# Nanobody substitutions against methionine--tRNA ligase

The target is methionine--tRNA ligase, represented by this sequence: MEEAPVEEKKEEIPTEATYSDFAKLELKVGLVKSAEILEKSEKLLRLTVDFGTEERQVLSGIRKFYSPEDVVGKKFVFVTNLQRRKIMGLESQAMIMAAEDENGIVLLQPEKDITPGSKVC

The starting nanobody, numbered sequentially along its chain, is: EVQLVESGGGLVQPGRSLTLSCAASGFTFSSYDAGWYRQAPGKQRELVAAIVERYTEYADSVKGRFTISRDNAKNSIYLQMNSLRPEDTALYYCARDSSIWPYAPDVWGQGTQVTVSS

Co-folded model of the target and the binder:
Amino acid sequence: MEEAPVEEKKEEIPTEATYSDFAKLELKVGLVKSAEILEKSEKLLRLTVDFGTEERQVLSGIRKFYSPEDVVGKKFVFVTNLQRRKIMGLESQAMIMAAEDENGIVLLQPEKDITPGSKVC
Amino acid sequence: EVQLVESGGGLVQPGRSLTLSCAASGFTFSSYDAGWYRQAPGKQRELVAAIVERYTEYADSVKGRFTISRDNAKNSIYLQMNSLRPEDTALYYCARDSSIWPYAPDVWGQGTQVTVSS
């Protein structure tokens, strides 16, 4: 039987992803309109992000690497269709994308100016 | 090698209790948030309980029945499950959150099965 049932509870590390796998993610450029420190968190910034047709609240654990002043007025890449979650009583409505190495975290930005809400592919 | 290993699952009758354990190795456990997730047959994996910094969070369906705890000296987290119900039947996973995002697990255990049945 070539196609034995795959164990749904375990993920094998795939060697390749299909375009269909990638296309399940909704990625957009967002403009950070405001950012604040949450006093009861050592890790979180609370962002208000403009995606063109809507604004969303985003909670991100980037506070050790970025202050509010570092991110306000800038555009970054976000995943916008993850299951939303509450943390410390606040809903996070998108996930900001970052690269990480041994020295820390760097947020991902469009290389040139682009409209908030633009699709990332 | 970064690892999370769950234990403590089993078959129990409704109304009984279980304690799940998760032992971490290969990383500085105290530096990361962590939690318990579960996946019932035919359903998506869902958050059950998490420790985020000093805060605990629980799924609504388990509040008042389940308690998450952490022992950094033993590199472990635990899930005390009281008043178990048939709908708690699932494969339970321990997970470590990524270093920068809340509720974005980047390391998973293999899971421990909990079955609640008469």
């Amino acid at each position: 039987m070539e196609e034995a049932p795959v164990e749904e509870k375990k993920e094998e590390i795939p060697t390749e992803a299909t375009y269909s796998d990638f296309a399940k993610l909704e990625l957009k450029v967002g403009l950070v309109k405001s950012a604040e420190i949450l006093e009861k968190s050592e890790k979180l910034l609370r962002l208000t992000v403009d995606f063109g047709t809507e604004e969303r609240q985003v909670l991100s654990g980037i506070r050790k690497f970025y202050s509010p002043e570092d991110v306000v007025g800038k555009k970054f890449v976000f995943v916008t269709n993850l299951q939303r979650r509450k943390i410390m009583g606040l809903e996070s409505q998108a996930m900001i994308m970052a690269a990480e190495d041994e020295n820390g975290i760097v947020l991902l930005q469009p290389e040139k100016d682009i409209t908030p809400g633009s699709k990332v592919c | 090698e970064v690892q999370l290993v769950e234990s403590g699952g089993g078959l129990v009758q409704p109304g009984r209790s279980l304690t799940l354990s998760c032992a971490a190795s290969g990383f500085t456990f105290s530096s990361y948030d962590a939690g318990w997730y579960r996946q019932a047959p035919g359903k998506q994996r869902e958050l059950v309980a998490a420790i985020v910094e000093r805060y605990t969070e629980y799924a609504d369906s388990v509040k008042g029945r389940f308690t998450i705890s952490r022992d950094n000296a033993k590199n472990s987290i635990y899930l005390q499950m009281n008043s178990l119900r048939p709908e708690d039947t699932a494969l339970y996973y321990c997970a470590r959150d990524s270093s920068i995002w809340p509720y974005a697990p980047d390391v998973w255990g293999q899971g421990t099965q909990v079955t609640v049945s008469s």

None of these binders has been made or tested, and every structure and binding effect is a computed prediction.

1. What happens with I100G, in the binder's CDR3 loop? Predicted binding is reduced, so the starting design remains the running best. I100 rests its side chain against target I105 and forms a backbone-to-backbone hydrogen bond with target G61. With glycine, the binder has no reliable placement on the target. Glycine could in principle make the same bond, so the likely costs are the missing hydrophobic side chain and a more flexible loop.

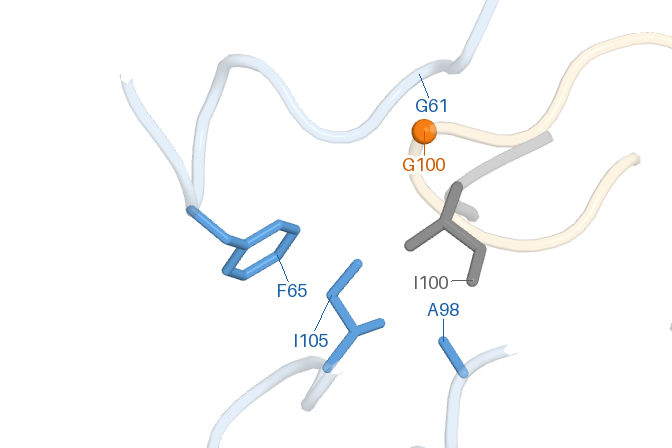
I100G near target G61, F65, A98 and I105, with the old side chain in gray, the new residue in orange and target residues in blue. Only one of the repeated predictions is pictured each time, with dashes for its possible hydrogen bonds; the discussion ignores those that don't recur across predictions.

2. How does E53Y, in CDR2, fare? It reduces predicted binding and is dropped. E53 hydrogen-bonds to target S41 and the backbone of target E42, and lies against S41, K43 and M88 of the target. The tyrosine design yields no trustworthy pose. A bulky, neutral ring is probably a poor stand-in for a carboxylate that accepts hydrogen bonds from this lysine-bearing loop.

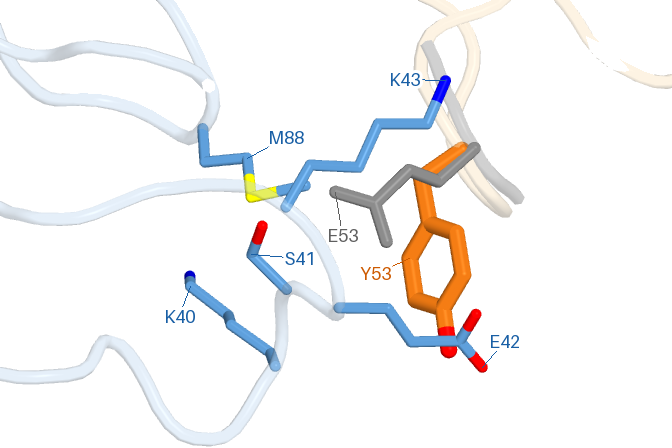
E53Y, laid onto the earlier design's pose, with target K40, S41, E42, K43 and M88.

3. What does Y55Q do, further along CDR2? Predicted binding is essentially unchanged, and the running best keeps its tyrosine. The ring touches target K40 and M88, whereas glutamine finds no lasting partner. The binder also shifts: its Y32 gains a hydrogen bond to target E100 and its I100 meets target I96 and A98, while its R54 and Y103 lose their contacts with target K40 and R85, respectively. These gains and losses may roughly cancel.

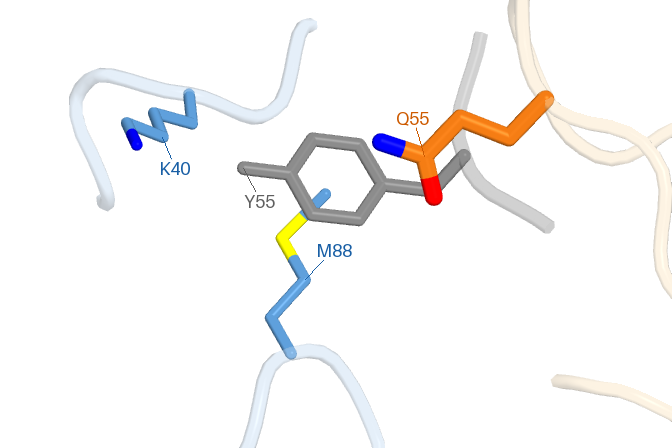
Y55Q beside target K40 and M88.

4. Does Y103S, in CDR3, make a difference? Predicted binding stays about level, and the substitution is not kept. Tyrosine leans on target R85. Serine preserves contact with that arginine and adds a hydrogen bond to it, which may make up for the surface lost with the ring.

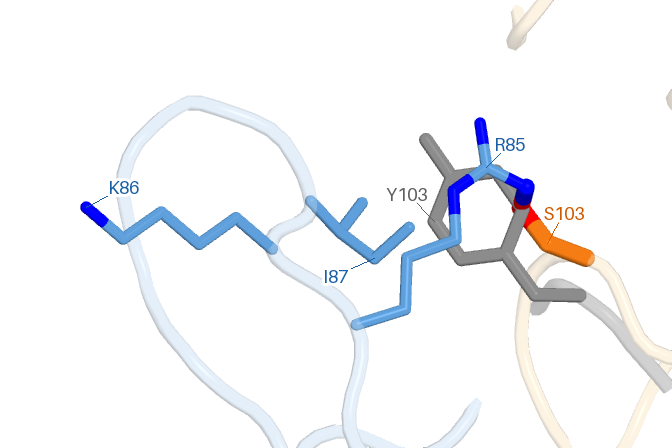
Y103S with target R85, K86 and I87.

5. What comes of reversing a CDR2 charge with R54E? Predicted binding is improved, and this design becomes the running best. Arginine hydrogen-bonds to the backbone of target K40, while glutamate makes no persistent target contact. Elsewhere, binder framework residue L47 comes to rest against target R85. That new contact may help, and so may electrostatics: the neighboring target loop carries K40 and K43, which should favor a negative charge over a positive one even without direct contact.

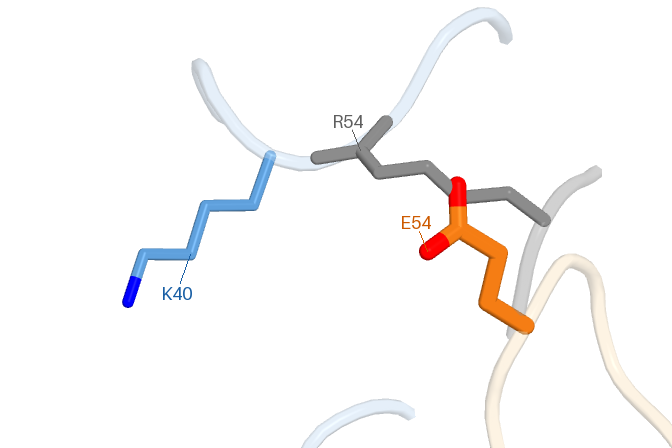
R54E and target K40.

6. With R54E carried forward, how does Y55N compare? Predicted binding is reduced, so Y55 stays. In the running best this CDR2 tyrosine lies against target M88, and with asparagine the complex cannot be modelled with confidence. Losing the ring is not a full explanation, since glutamine is tolerated in design 3. Asparagine's shorter reach could matter, as could the changed neighbor at position 54.

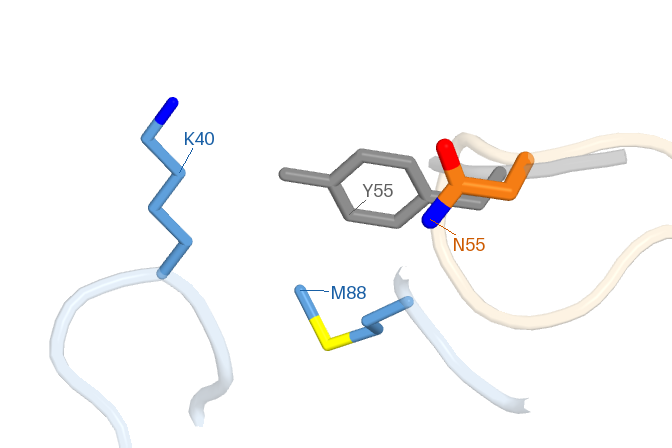
Y55N alongside target K40 and M88.

7. What is the effect of R96Y, at the base of CDR3? Predicted binding is sharply reduced, and the arginine is retained. R96 has no steady partner on the target, yet the tyrosine design lacks a dependable pose. The interface contacts do not explain this result. One possibility is that R96 supports the shape of CDR3 from within the nanobody.

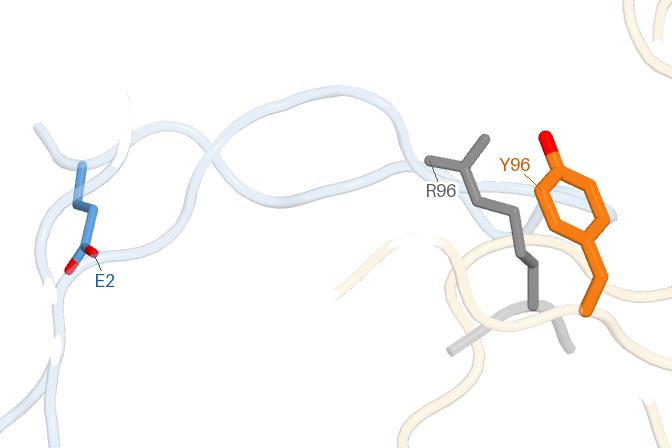
R96Y shown with target E2.

8. How does the CDR3 substitution I100L play out? It leaves predicted binding about the same, and isoleucine stays. I100 sits against target G61 and I105, while leucine keeps I105 and trades G61 for target F65. Taken with the glycine result, this suggests that the position needs hydrophobic bulk but allows some freedom in how the side chain branches.

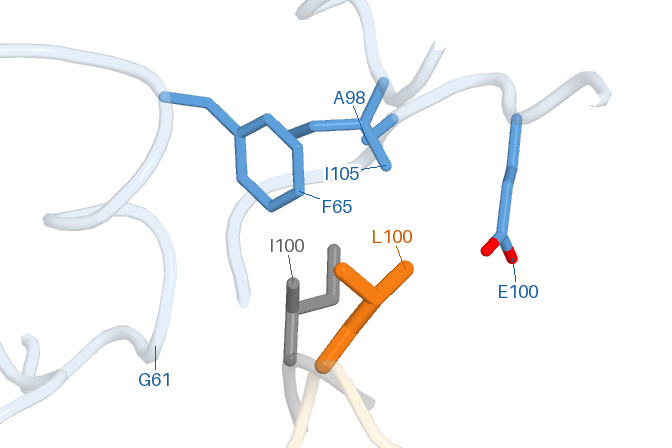
I100L among target G61, F65, A98, E100 and I105.

9. What about a different ring in CDR2, with Y55H? There is no appreciable change in predicted binding, and the running best stands. Histidine touches target M88 just as tyrosine does. Flat rings commonly pair well with methionine's polarizable sulfur, so either can plausibly fill this role, although the glutamine design shows that a shifted pose can manage without one.

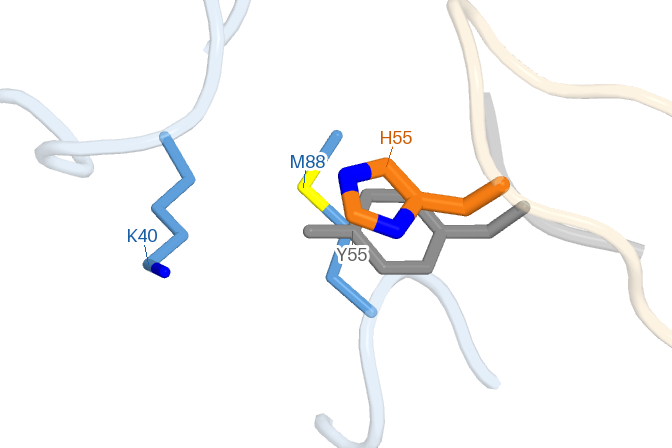
Y55H next to target K40 and M88.

10. What follows from E57Q, which removes a CDR2 charge? The substitution reduces predicted binding and is set aside. E57 lies against target K86, while the glutamine design has no well-defined position on the target. The two side chains are nearly the same size, so the likeliest loss is the attraction between glutamate and the positive lysine, even though no salt bridge is modelled.

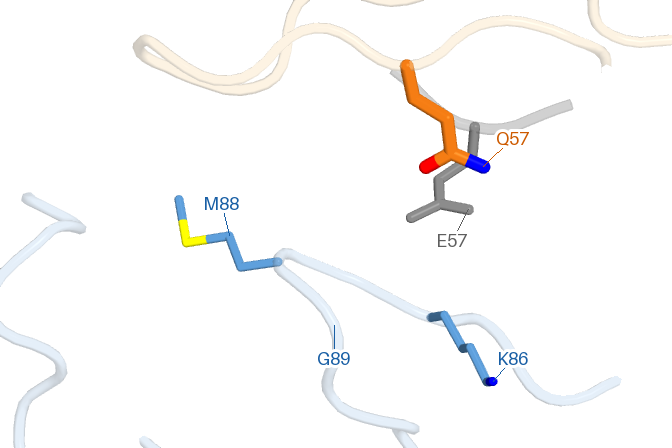
E57Q with target K86, M88 and G89.

11. And the same exchange earlier in CDR2, E53Q? Predicted binding is greatly reduced, so E53 remains. The glutamate hydrogen-bonds to target S41 and the E42 backbone while touching target K43 and M88. No convincing pose emerges with glutamine, which removes the charge and turns one hydrogen-bond acceptor into a donor. Since both tyrosine and this close match in shape fall short, the carboxylate itself appears to matter.

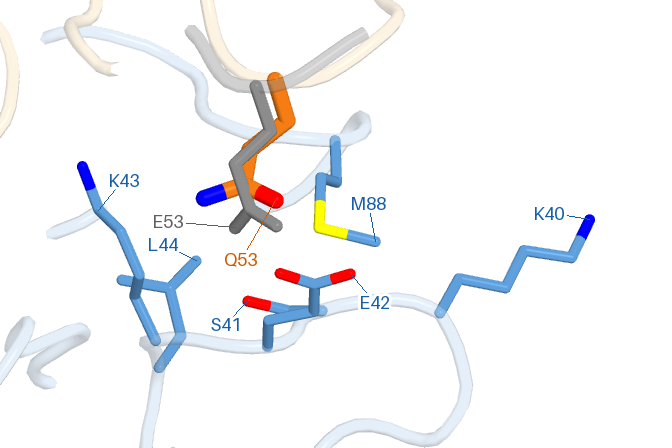
E53Q amid target K40, S41, E42, K43, L44 and M88.

12. What does one extra carbon in CDR2, V52I, bring? It improves predicted binding, and V52I+R54E becomes the running best. Valine only grazes target I87, whereas isoleucine reaches far enough to settle against it. Binder W101 loses a contact with target S60 along the way. The closer fit between two hydrophobic side chains probably outweighs that loss, and isoleucine keeps the branching near the backbone that valine already has.

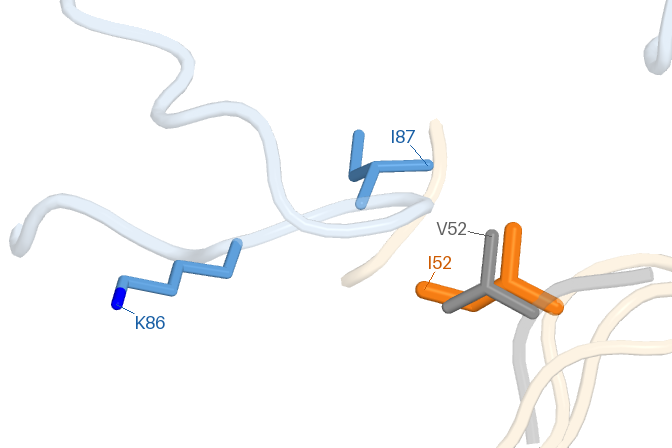
V52I beside target K86 and I87.

13. How does this running best respond to Y103Q in CDR3? Its predicted binding is reduced, and the tyrosine is kept. Here Y103 lies along target R85, K86 and I87 and hydrogen-bonds to the K86 backbone. Glutamine retains that bond but packs only against R85. Binder L47 and E57 also lose their contacts with target R85 and K86, respectively. Serine is tolerated in design 4, but the tyrosine it replaces touches only R85, so there may now be more to lose.

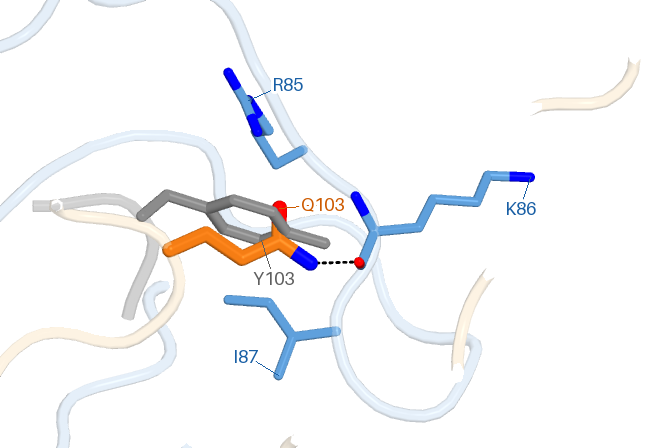
Y103Q along target R85, K86 and I87.

14. What does E57Q do once V52I is in place? Predicted binding is reduced by a wide margin, and E57 again stays. Glutamate rests against target K86, while glutamine merely brushes target K86 and M88. Seeing the same direction in two backgrounds strengthens the inference that this part of CDR2 benefits from a negative charge facing the lysine.

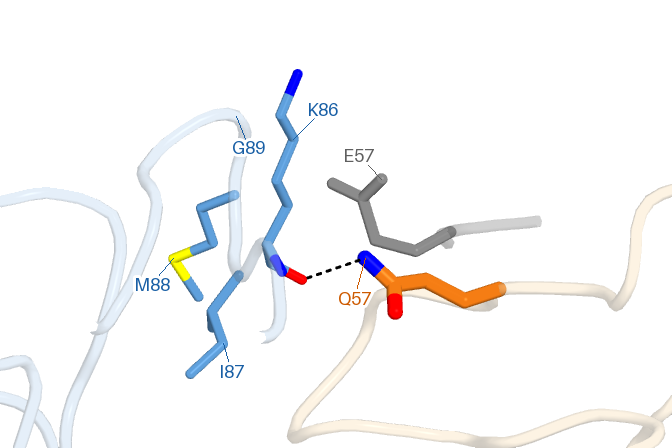
E57Q near target K86, I87, M88 and G89.

15. What happens when W101Q swaps a large CDR3 ring for an amide? Predicted binding is improved, and the substitution joins V52I+R54E in the running best. Tryptophan contacts target A98. Glutamine instead lies against target M95 and hydrogen-bonds to the backbone of target I96. Even a strand of hydrophobic residues has polar backbone groups, and a slim, flexible amide seems better placed to reach one here than the bulky indole.

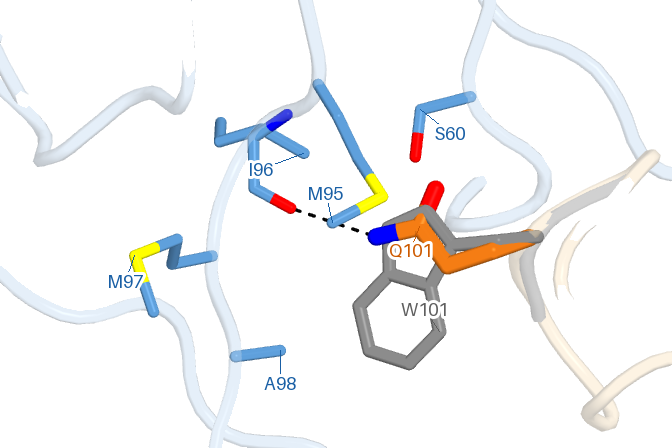
W101Q with target S60, M95, I96, M97 and A98.

16. How does D33S, in CDR1, affect the design? Predicted binding is effectively unchanged, so the aspartate is retained. D33 forms a salt bridge with target K43, and serine has no stable target contact. However, the backbone of binder S31 picks up a hydrogen bond to the same lysine, which may compensate for the missing bridge.

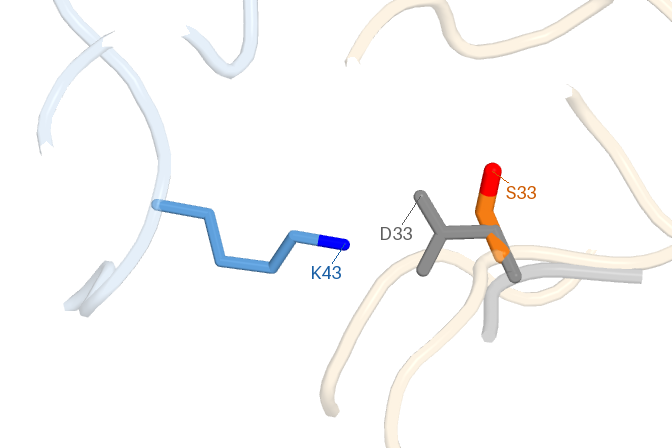
D33S and target K43.

The best design overall is V52I+R54E+W101Q. Its predicted binding is greatly improved over the start, and its interface is modelled with moderate confidence.

Its sequence is: EVQLVESGGGLVQPGRSLTLSCAASGFTFSSYDAGWYRQAPGKQRELVAAIIEEYTEYADSVKGRFTISRDNAKNSIYLQMNSLRPEDTALYYCARDSSIQPYAPDVWGQGTQVTVSS

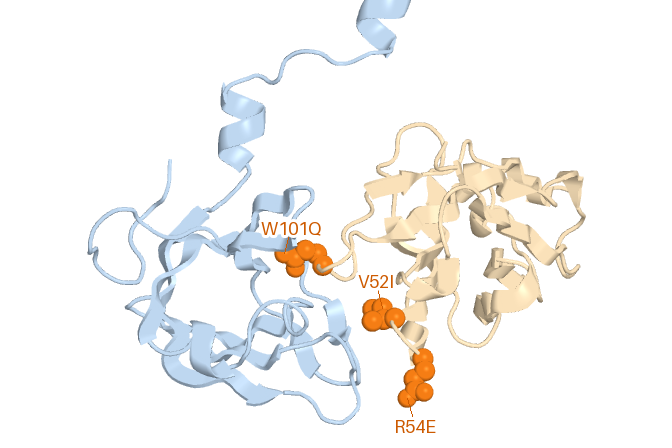
The whole final complex, with the target in pale blue, the binder in pale orange and the side chains of V52I+R54E+W101Q as orange spheres.

Against this target, the predictions favor an acidic CDR2 facing the lysines of the site. Binder position 53 calls for glutamate, which hydrogen-bonds to target S41 and the E42 backbone, and position 57 calls for another against target K86. Glutamate is also preferred to arginine at position 54, despite making no lasting contact. In CDR1, D33 pairs with target K43, though serine does about as well.

The predictions also favor close hydrophobic packing. Binder I52, P102 and Y103 gather around target I87, with isoleucine fitting better than valine at 52. Y103 also bonds to the backbone of target K86 and joins framework L47 against target R85. Binder position 100 suits isoleucine or leucine; in the final design, isoleucine bonds to the backbone of target G61 and touches target I62, F65 and I105. Beside it, glutamine at 101 reaches the backbone of target I96 and is preferred to tryptophan. Position 55 accepts tyrosine or histidine against target M88.

The changes to avoid, on these predictions, are neutralizing binder E53 or E57, stripping position 100 to glycine, placing asparagine at 55, and trading a well-packed Y103 for glutamine. Binder R96 is also best kept, since tyrosine there sharply reduces predicted binding even though the arginine has no steady hold on the target.